# Reading a nanobody's interface with ThiS

The target, the sulfur carrier protein ThiS from Actinomycetes: MSVTVTANGRSVTLADGAAVTDLLDQLGWSNRTVAVEHNGEALIRSEHPTTSLRDGDTLEIVKAVAGG

The starting binder, a nanobody (VHH): EVQLAESGGGLVEPGGSLRLSCAASGRTFNINTMGWGRQAPGKQRELVATITIAGRIRYVDSVKGRFTISRDNAKNTVYLQMNSLKPEDTAVYYCNAIEDLGYYDYEPSWGQGTQVTVSS

Backbone model:
């Protein structure tokens, strides 16, 4: 089974059980330092591997600023 | 724009093998991730396997150990070697590509699909 999320305004399909880190990997952004907002809540970087995605979630992903 | 053309589907007996191919054409220089999804009748399309330009591979649990994804970056082509096929693998298999557009934008593309039928 798969989940579909909206990331930066476009839909992307992920495997069931995917976390934010899996989304970044599929987009090719694993090696970037990013700030992630999940359903309106900013995530701390340490939360990326443990924040599970659900069908219909929205994410905004941007370049992290220095000190982040 | 990226265009995707799948091939290699067909009818095969349980325990058999098929190799799917998908060639990308058009705007292909920034394709970060290629992969395969599948859709069985009456179900939503599910992801099967992905491979990034750097060679990082992911599989869903139901195909681990049976399917192998690979990529020829010079040909912009992704392959799916499917071994030990089961009736539950019956689906239309779709090629997927994710193009990096820069500025934290991307464009996903899906092919037209190729039918895989596993039946005795």
């Amino acid at each position: 089974m798969s989940v579909t999320v909206t990331a930066n305004g476009r839909s992307v399909t992920l495997a069931d059980g995917a976390a934010v880190t899996d989304l970044l990997d599929q987009l090719g952004w694993s090696n970037r330092t990013v700030a992630v907002e999940h359903n309106g809540e900013a995530l701390i970087r340490s939360e990326h591997p443990t924040t599970s995605l659900r069908d219909g979630d929205t994410l905004e992903i941007v370049k992290a600023v220095a000190g982040g | 724009e990226v265009q995707l053309a799948e091939s290699g589907g067909g009818l095969v007996e349980p325990g058999g093998s098929l190799r799917l191919s998908c060639a990308a054409s058009g705007r292909t220089f920034n394709i970060n991730t290629m992969g395969w999804g599948r859709q069985a009748p009456g179900k939503q399309r599910e992801l099967v396997a992905t491979i990034t330009i750097a060679g990082r591979i992911r599989y869903v649990d139901s195909v681990k150990g049976r399917f192998t994804i690979s990529r020829d970056n010079a040909k912009n082509t992704v392959y799916l070697q499917m071994n030990s096929l089961k009736p539950e693998d019956t689906a239309v298999y779709y090629c997927n590509a994710i193009e990096d557009l820069g500025y934290y934008d991307y464009e996903p593309s899906w092919g037209q699909g190729t039918q895989v039928t596993v039946s005795s």

The site on ThiS has a helical stretch (D22, D25, Q26, L27) followed by a loop (G28, W29, R32), alongside strands that carry A7, R10 to A15, V34 and I61 to K63. The nanobody's CDR1 and CDR2 face the helix, its CDR3 reaches across R10 and W29, and its framework meets the target's N-terminus. Numbering runs sequentially along each chain and follows no antibody scheme.

All structures and binding outcomes here are computed rather than measured, and they may be mistaken. Each mutant is built from the incumbent, the best design so far, and compared with it.

## The helix and the surface beside it

Is the binder worse after T33Q and R56Y than it is at the start?

Prediction: yes, it binds worse. In the starting design, T33 of CDR1 rests against the target's Q26 and hydrogen-bonds to its backbone, while R56 of CDR2 lies along the target's D25 and forms a salt bridge with it. Glutamine moves the polar group farther out, and tyrosine has no positive charge to offer. The mutant has no reliable modelled pose, and either substitution could be responsible.

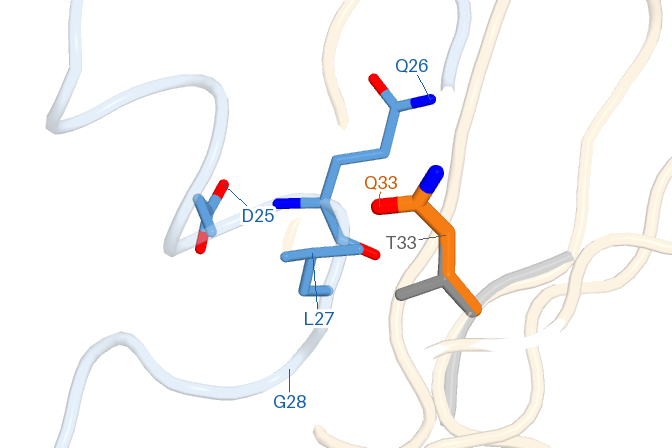
T33Q, laid onto the earlier design's pose near target residues D25 to G28, with the old side chain in gray, the new one in orange and the target's residues in blue. Only one of the repeated predictions is pictured each time, with dashes for its possible hydrogen bonds; the text counts only contacts that most of the models share.

Is the T50S and T52N mutant worse at binding than the incumbent?

Prediction: yes, worse. These CDR2 threonines only graze the target, T50 at Q26 and T52 at D25, and the mutant cannot be placed with confidence. Such light contacts do not explain the loss. Both substitutions remove a β-branched side chain, so the shape of CDR2 may be involved.

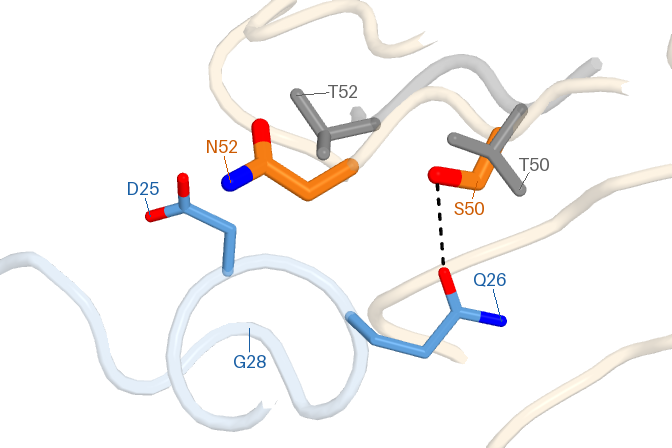
T50S and T52N near target residues D25, Q26 and G28.

Would Y106G make the binder better?

Prediction: probably not; it looks worse. Y106 in CDR3 lies against the target's A7, R10, L27 and W29. Its hydroxyl hydrogen-bonds to the backbone of A7 and R10, and its own backbone also bonds to R10. Glycine removes the whole side chain and loosens the loop, which may be why no dependable pose emerges.

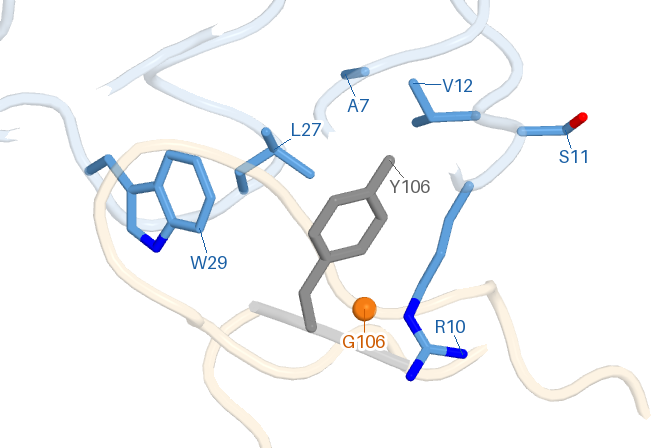
Y106G, laid onto the earlier design's pose, with target residues A7, R10, V12, L27 and W29.

Does R56Q improve binding to the target?

Prediction: no, it makes binding worse. This time CDR2's position 56 changes alone. Glutamine is long and polar but neutral, so it cannot reproduce the salt bridge to the target's D25, and the pose becomes uncertain. Together with the mutant carrying R56Y, this suggests that D25 favors a positive partner.

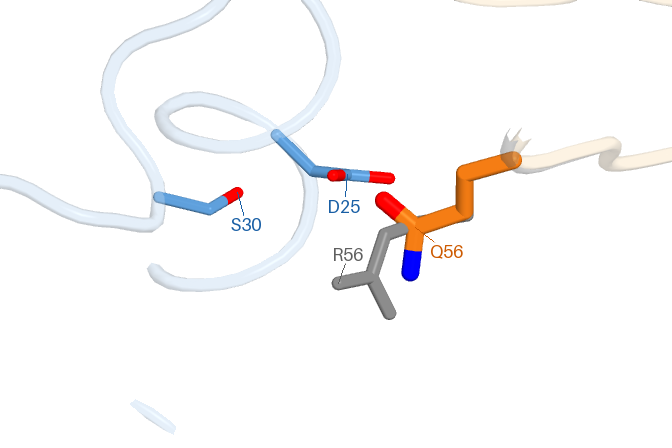
R56Q, laid onto the earlier design's pose, near target residues D25 and S30.

What is the call on N32H with T52H: keep, cut or indifferent?

Prediction: cut; binding worsens. N32 in CDR1 sits against the target's G28, and T52 in CDR2 brushes D25. A residue facing glycine lies close to the target's backbone, so a histidine ring might crowd it. That remains a guess, since two positions change and the model settles on no clear arrangement.

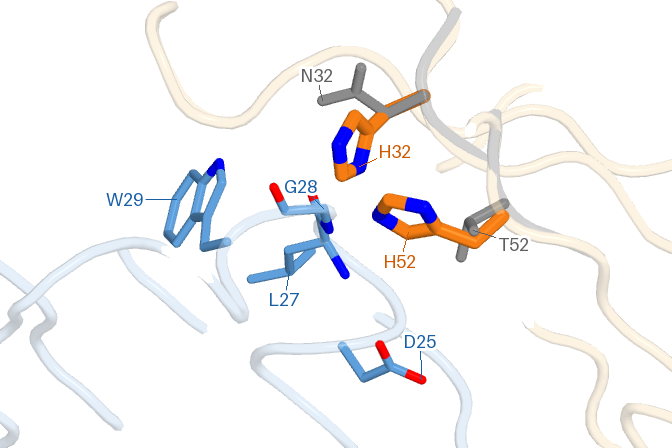
N32H and T52H, laid onto the earlier design's pose, beside target residues D25, L27, G28 and W29.

## CDR3 around R10 and W29

Is the binder worse after Y106F than the incumbent is?

Prediction: no, it binds better. Removing the hydroxyl from this CDR3 residue gives up its hydrogen bonds to the backbone of the target's A7 and R10. The ring still meets A7, R10, L27 and W29, now reaches V12 as well, and the main-chain bond to R10 survives. The binder's P108 also comes to rest on R10.

This patch is largely hydrophobic. A buried hydroxyl must repay the cost of leaving water, and a plain ring seems to suit the spot better. The Y106F mutant becomes the incumbent.

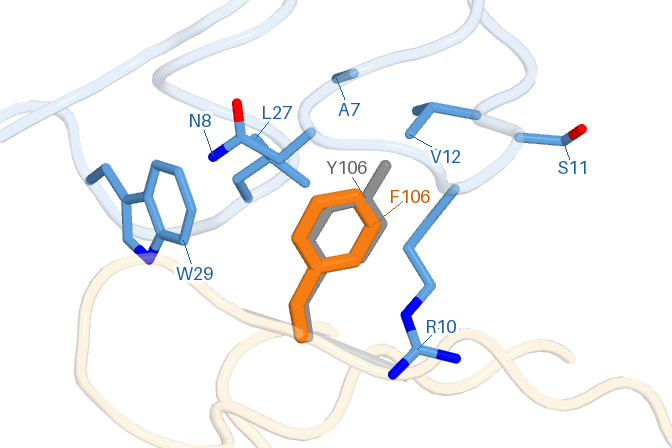
Y106F among target residues A7, R10, V12, L27 and W29.

Is the F106L mutant worse at binding than the incumbent?

Prediction: yes, worse. Leucine keeps this CDR3 position hydrophobic, but it is smaller than phenylalanine and has no flat face. With no trustworthy pose, its contacts are unknown. It plausibly fails to span the patch that F106 covers, from the target's A7 and V12 across to L27 and W29.

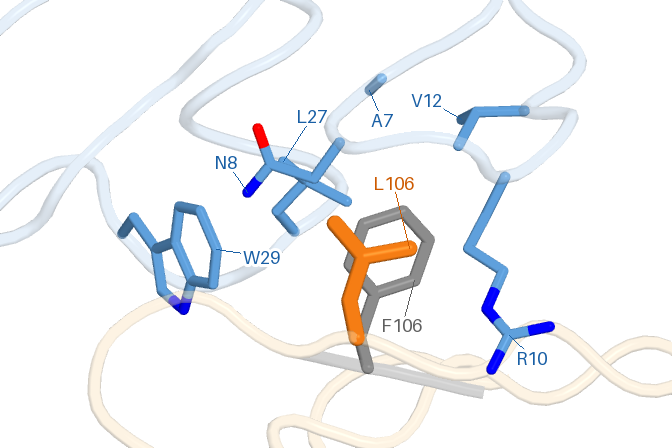
F106L with target residues A7, R10, V12, L27 and W29.

Would F106V make the binder better?

Prediction: probably not; it looks worse. Valine is shorter still and branches right beside the backbone, and again the complex is poorly defined. Glycine, leucine and valine all fall short of an aromatic residue here, so the surface by the target's L27 and W29 appears to need a ring's size and shape as well as hydrophobicity.

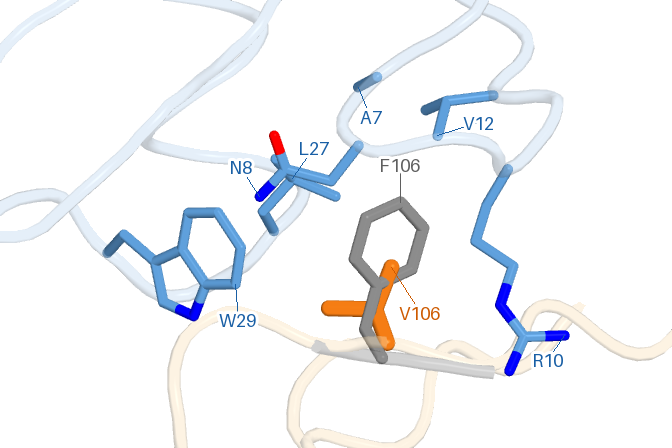
F106V with target residues A7, R10, V12, L27 and W29.

Does D100P improve binding to the target?

Prediction: no, it makes binding far worse. D100 in CDR3 forms a salt bridge with the target's R32. Proline removes the charge, takes away a backbone NH and restricts how the loop can bend. No convincing pose remains, so the lost bridge cannot be separated from a possible distortion of CDR3.

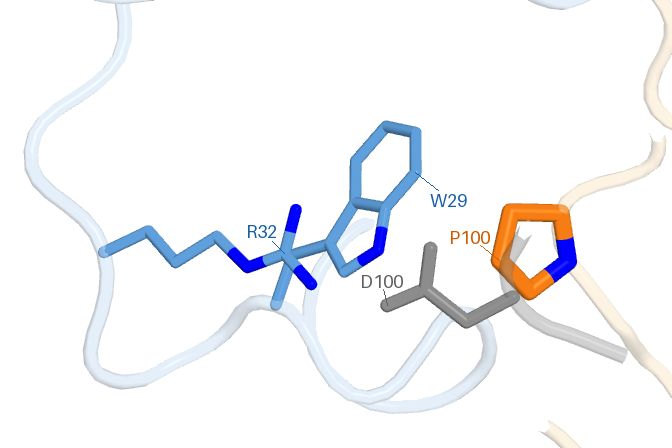
D100P, laid onto the earlier design's pose, near target residues W29 and R32.

Keep, cut or indifferent on N32S with Y104R?

Prediction: cut; binding worsens. In CDR1, serine preserves the hydrogen bond that N32 makes to the target's L27 backbone in the incumbent, but loses touch with G28. In CDR3, Y104 lies against the target's W29, R32, V34, V62 and K63. Arginine retains only V62 from that group, keeps the backbone bond to N8 and adds a salt bridge to the target's E60.

The rest of CDR3 rearranges too. D100 trades the target's R32 for K63, G102 makes a backbone bond to K63, Y103 meets V62, and D105 loses its bridge to R10. The new contacts seem a poor exchange for a well-seated ring, although N32S may share the blame.

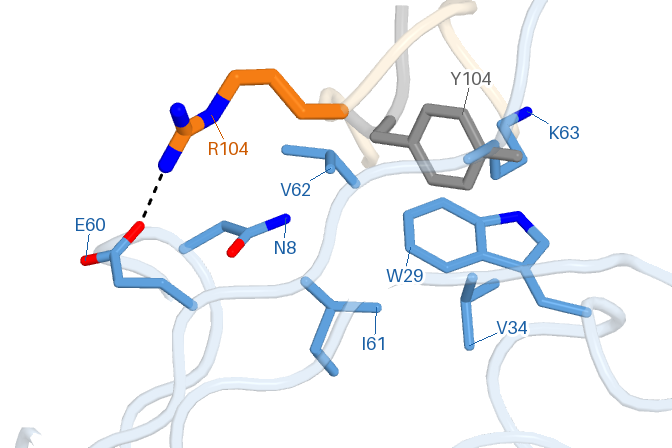
Y104R with target residues N8, W29, V34, E60, V62 and K63.

Is the binder worse after E107P than the incumbent is?

Prediction: yes, it binds far worse. E107 in CDR3 makes only glancing contact with the target's R10, too little to explain so large a drop, and the mutant's placement is unresolved. The backbone is a likelier cause: a proline between F106 and P108 could stiffen the loop in a shape that unseats the ring.

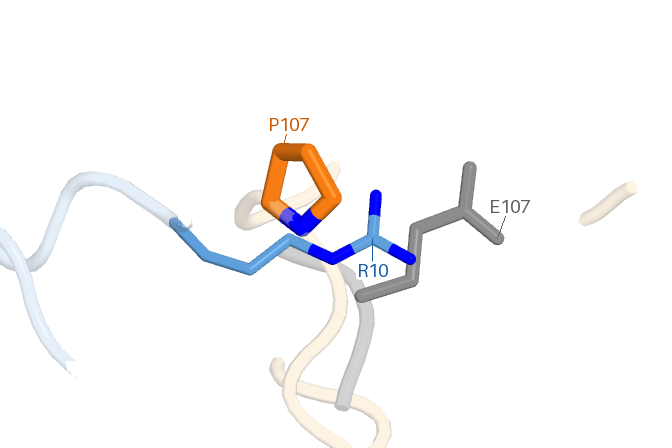
E107P, laid onto the earlier design's pose, beside target residue R10.

Is the D105E and F106D mutant worse at binding than the incumbent?

Prediction: yes, far worse. Glutamate keeps the charge that CDR3's D105 uses to pair with the target's R10, but adds length. Aspartate at 106 replaces the ring with a charge facing the hydrophobic A7, V12, L27 and W29. The other results at 106 make F106D the stronger suspect, though neither substitution is tested alone and the mutant has no credible pose.

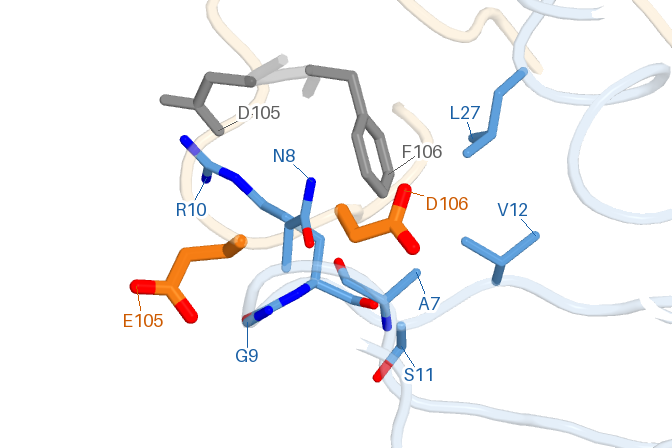
D105E and F106D, laid onto the earlier design's pose, with target residues A7, R10, V12 and L27.

## The helix face and the strands

Would T33I make the binder better?

Prediction: probably not; it looks worse. Isoleucine at this CDR1 position still touches the target's Q26, but has no hydroxyl to bond with its backbone. The binder's N32 also loses its hydrogen bond to L27, and R56 no longer lies snugly against D25. Threonine's small size and hydroxyl may help hold its neighbors against the helix.

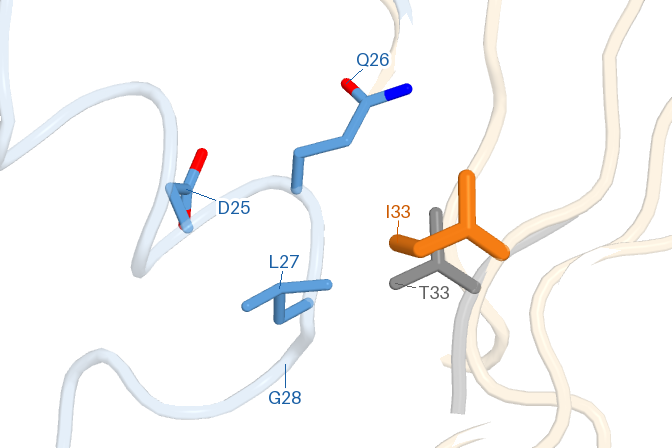
T33I next to target residues D25, Q26, L27 and G28.

Does T52I with P108A improve binding to the target?

Prediction: yes. In CDR2, isoleucine turns a faint touch on the target's D25 into real packing. In CDR3, alanine gives up proline's contact with R10 and only skims S11. CDR1 adjusts as well: N32 exchanges its hydrogen bond to the L27 backbone for bonds to the backbone of D25 and Q26 and now leans on L27, while T33 loses its packing against Q26.

A closer fit at the helix could explain the gain, as could a less constrained CDR3. Both substitutions pass into the new incumbent.

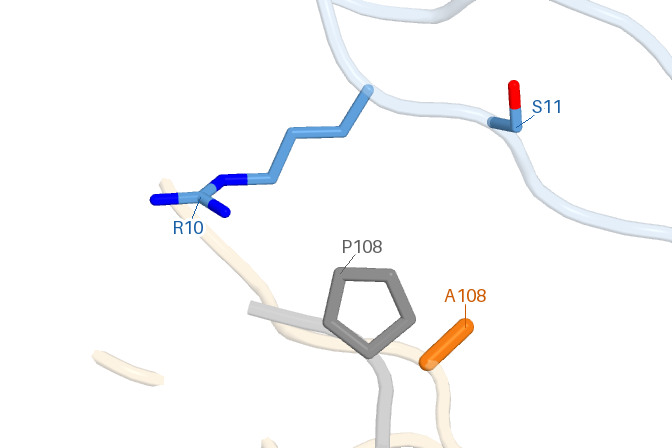
P108A near target residues R10 and S11.

What is the call on R58K with Y104F: keep, cut or indifferent?

Prediction: indifferent; binding is about flat. R58 in CDR2, paired with the target's D25 at the start, bridges to D22 in the incumbent, and lysine does the same. In CDR3, F104 keeps tyrosine's contacts with W29, R32, V34, V62 and K63, plus the backbone bond to N8. Charge and ring are both preserved, which fits the outcome. Neither substitution is carried forward from this mutant.

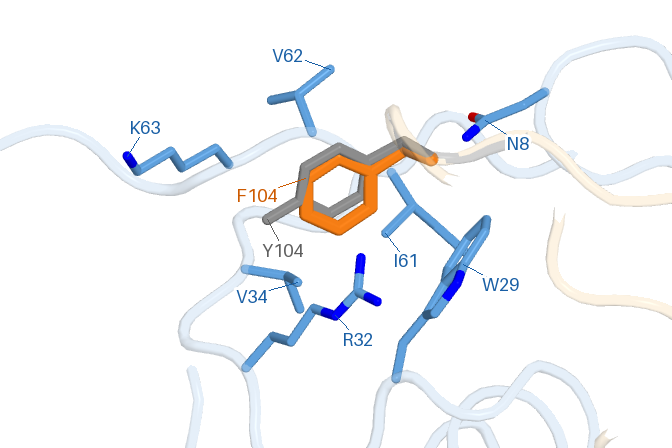
Y104F with target residues N8, W29, R32, V34, V62 and K63.

Is the binder worse after F29L than the incumbent is?

Prediction: no, it binds about the same. Neither phenylalanine nor leucine at this CDR1 position makes lasting contact with the target. One hydrophobic side chain replaces another away from the interface, apparently with little consequence, and the incumbent keeps F29.

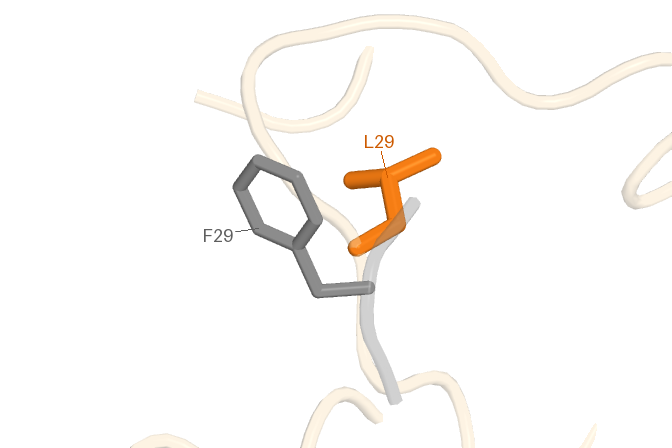
F29L, with no target residue close enough to be drawn.

Is the Y104F and A108E mutant worse at binding than the incumbent?

Prediction: no, it is better. Both substitutions are in CDR3. Where A108 only skims the target's S11, glutamate extends along V12 and T13 and hydrogen-bonds to both the backbone and the side chain of T13. Its methylenes can lie against the strand while its carboxylate accepts hydrogen bonds. F104 keeps the tyrosine's contacts and adds I61, and the binder's T33 settles back against Q26.

Y104F made little difference alongside R58K, which hints that A108E contributes more, but no mutant isolates it. Both are kept.

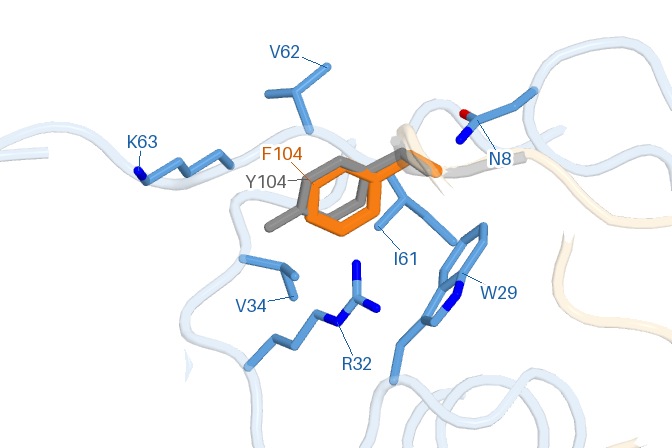
Y104F with target residues N8, W29, R32, V34, I61, V62 and K63.

## The whole interface

That last mutant is the best design overall, differing from the start by T52I, Y104F, Y106F and P108E. It is predicted to bind far better than the starting nanobody, and its interface is modelled with confidence.

The final sequence: EVQLAESGGGLVEPGGSLRLSCAASGRTFNINTMGWGRQAPGKQRELVATIIIAGRIRYVDSVKGRFTISRDNAKNTVYLQMNSLKPEDTAVYYCNAIEDLGYFDFEESWGQGTQVTVSS

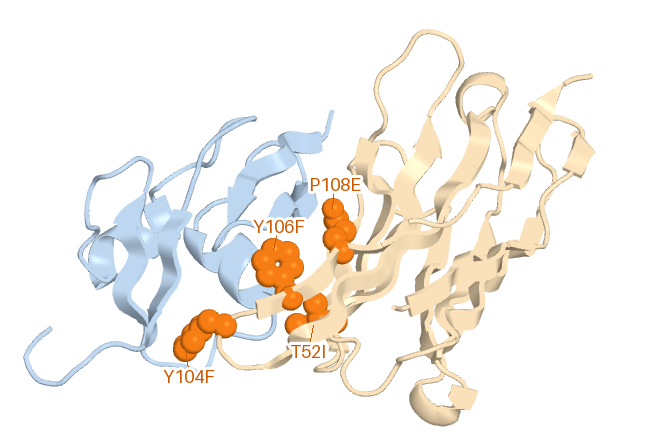
The whole final complex, with the target in pale blue, the binder in pale orange and the side chains that differ from the start as orange spheres.

## What ThiS wants from a binder

The predictions favor two aromatic anchors in CDR3. Position 106 does best with phenylalanine, covering the target's A7, R10 to V12, L27 and W29. Position 104 suits phenylalanine or tyrosine, set among W29, R32, V34 and I61 to K63. Around these rings, the favored design has acidic side chains: D100 for the target's R32, D105 for R10, and E108 hydrogen-bonding to T13.

At the helix, the predictions favor arginine at 56 for the target's D25, and arginine or lysine at 58 for D22. The small polar N32 and T33 bond to the helix backbone, with the binder's I98 against Q26. Isoleucine at 52 arrives in an improved mutant, though it is not among the final design's main contacts. Framework residues E46, L47 and W110 complete the interface at the target's M1, S2, T13 and L14, and are untested.

The changes to avoid, by these predictions, are non-aromatic residues in place of either ring, proline at 100 or 107, a neutral residue at 56 and a larger side chain at 33.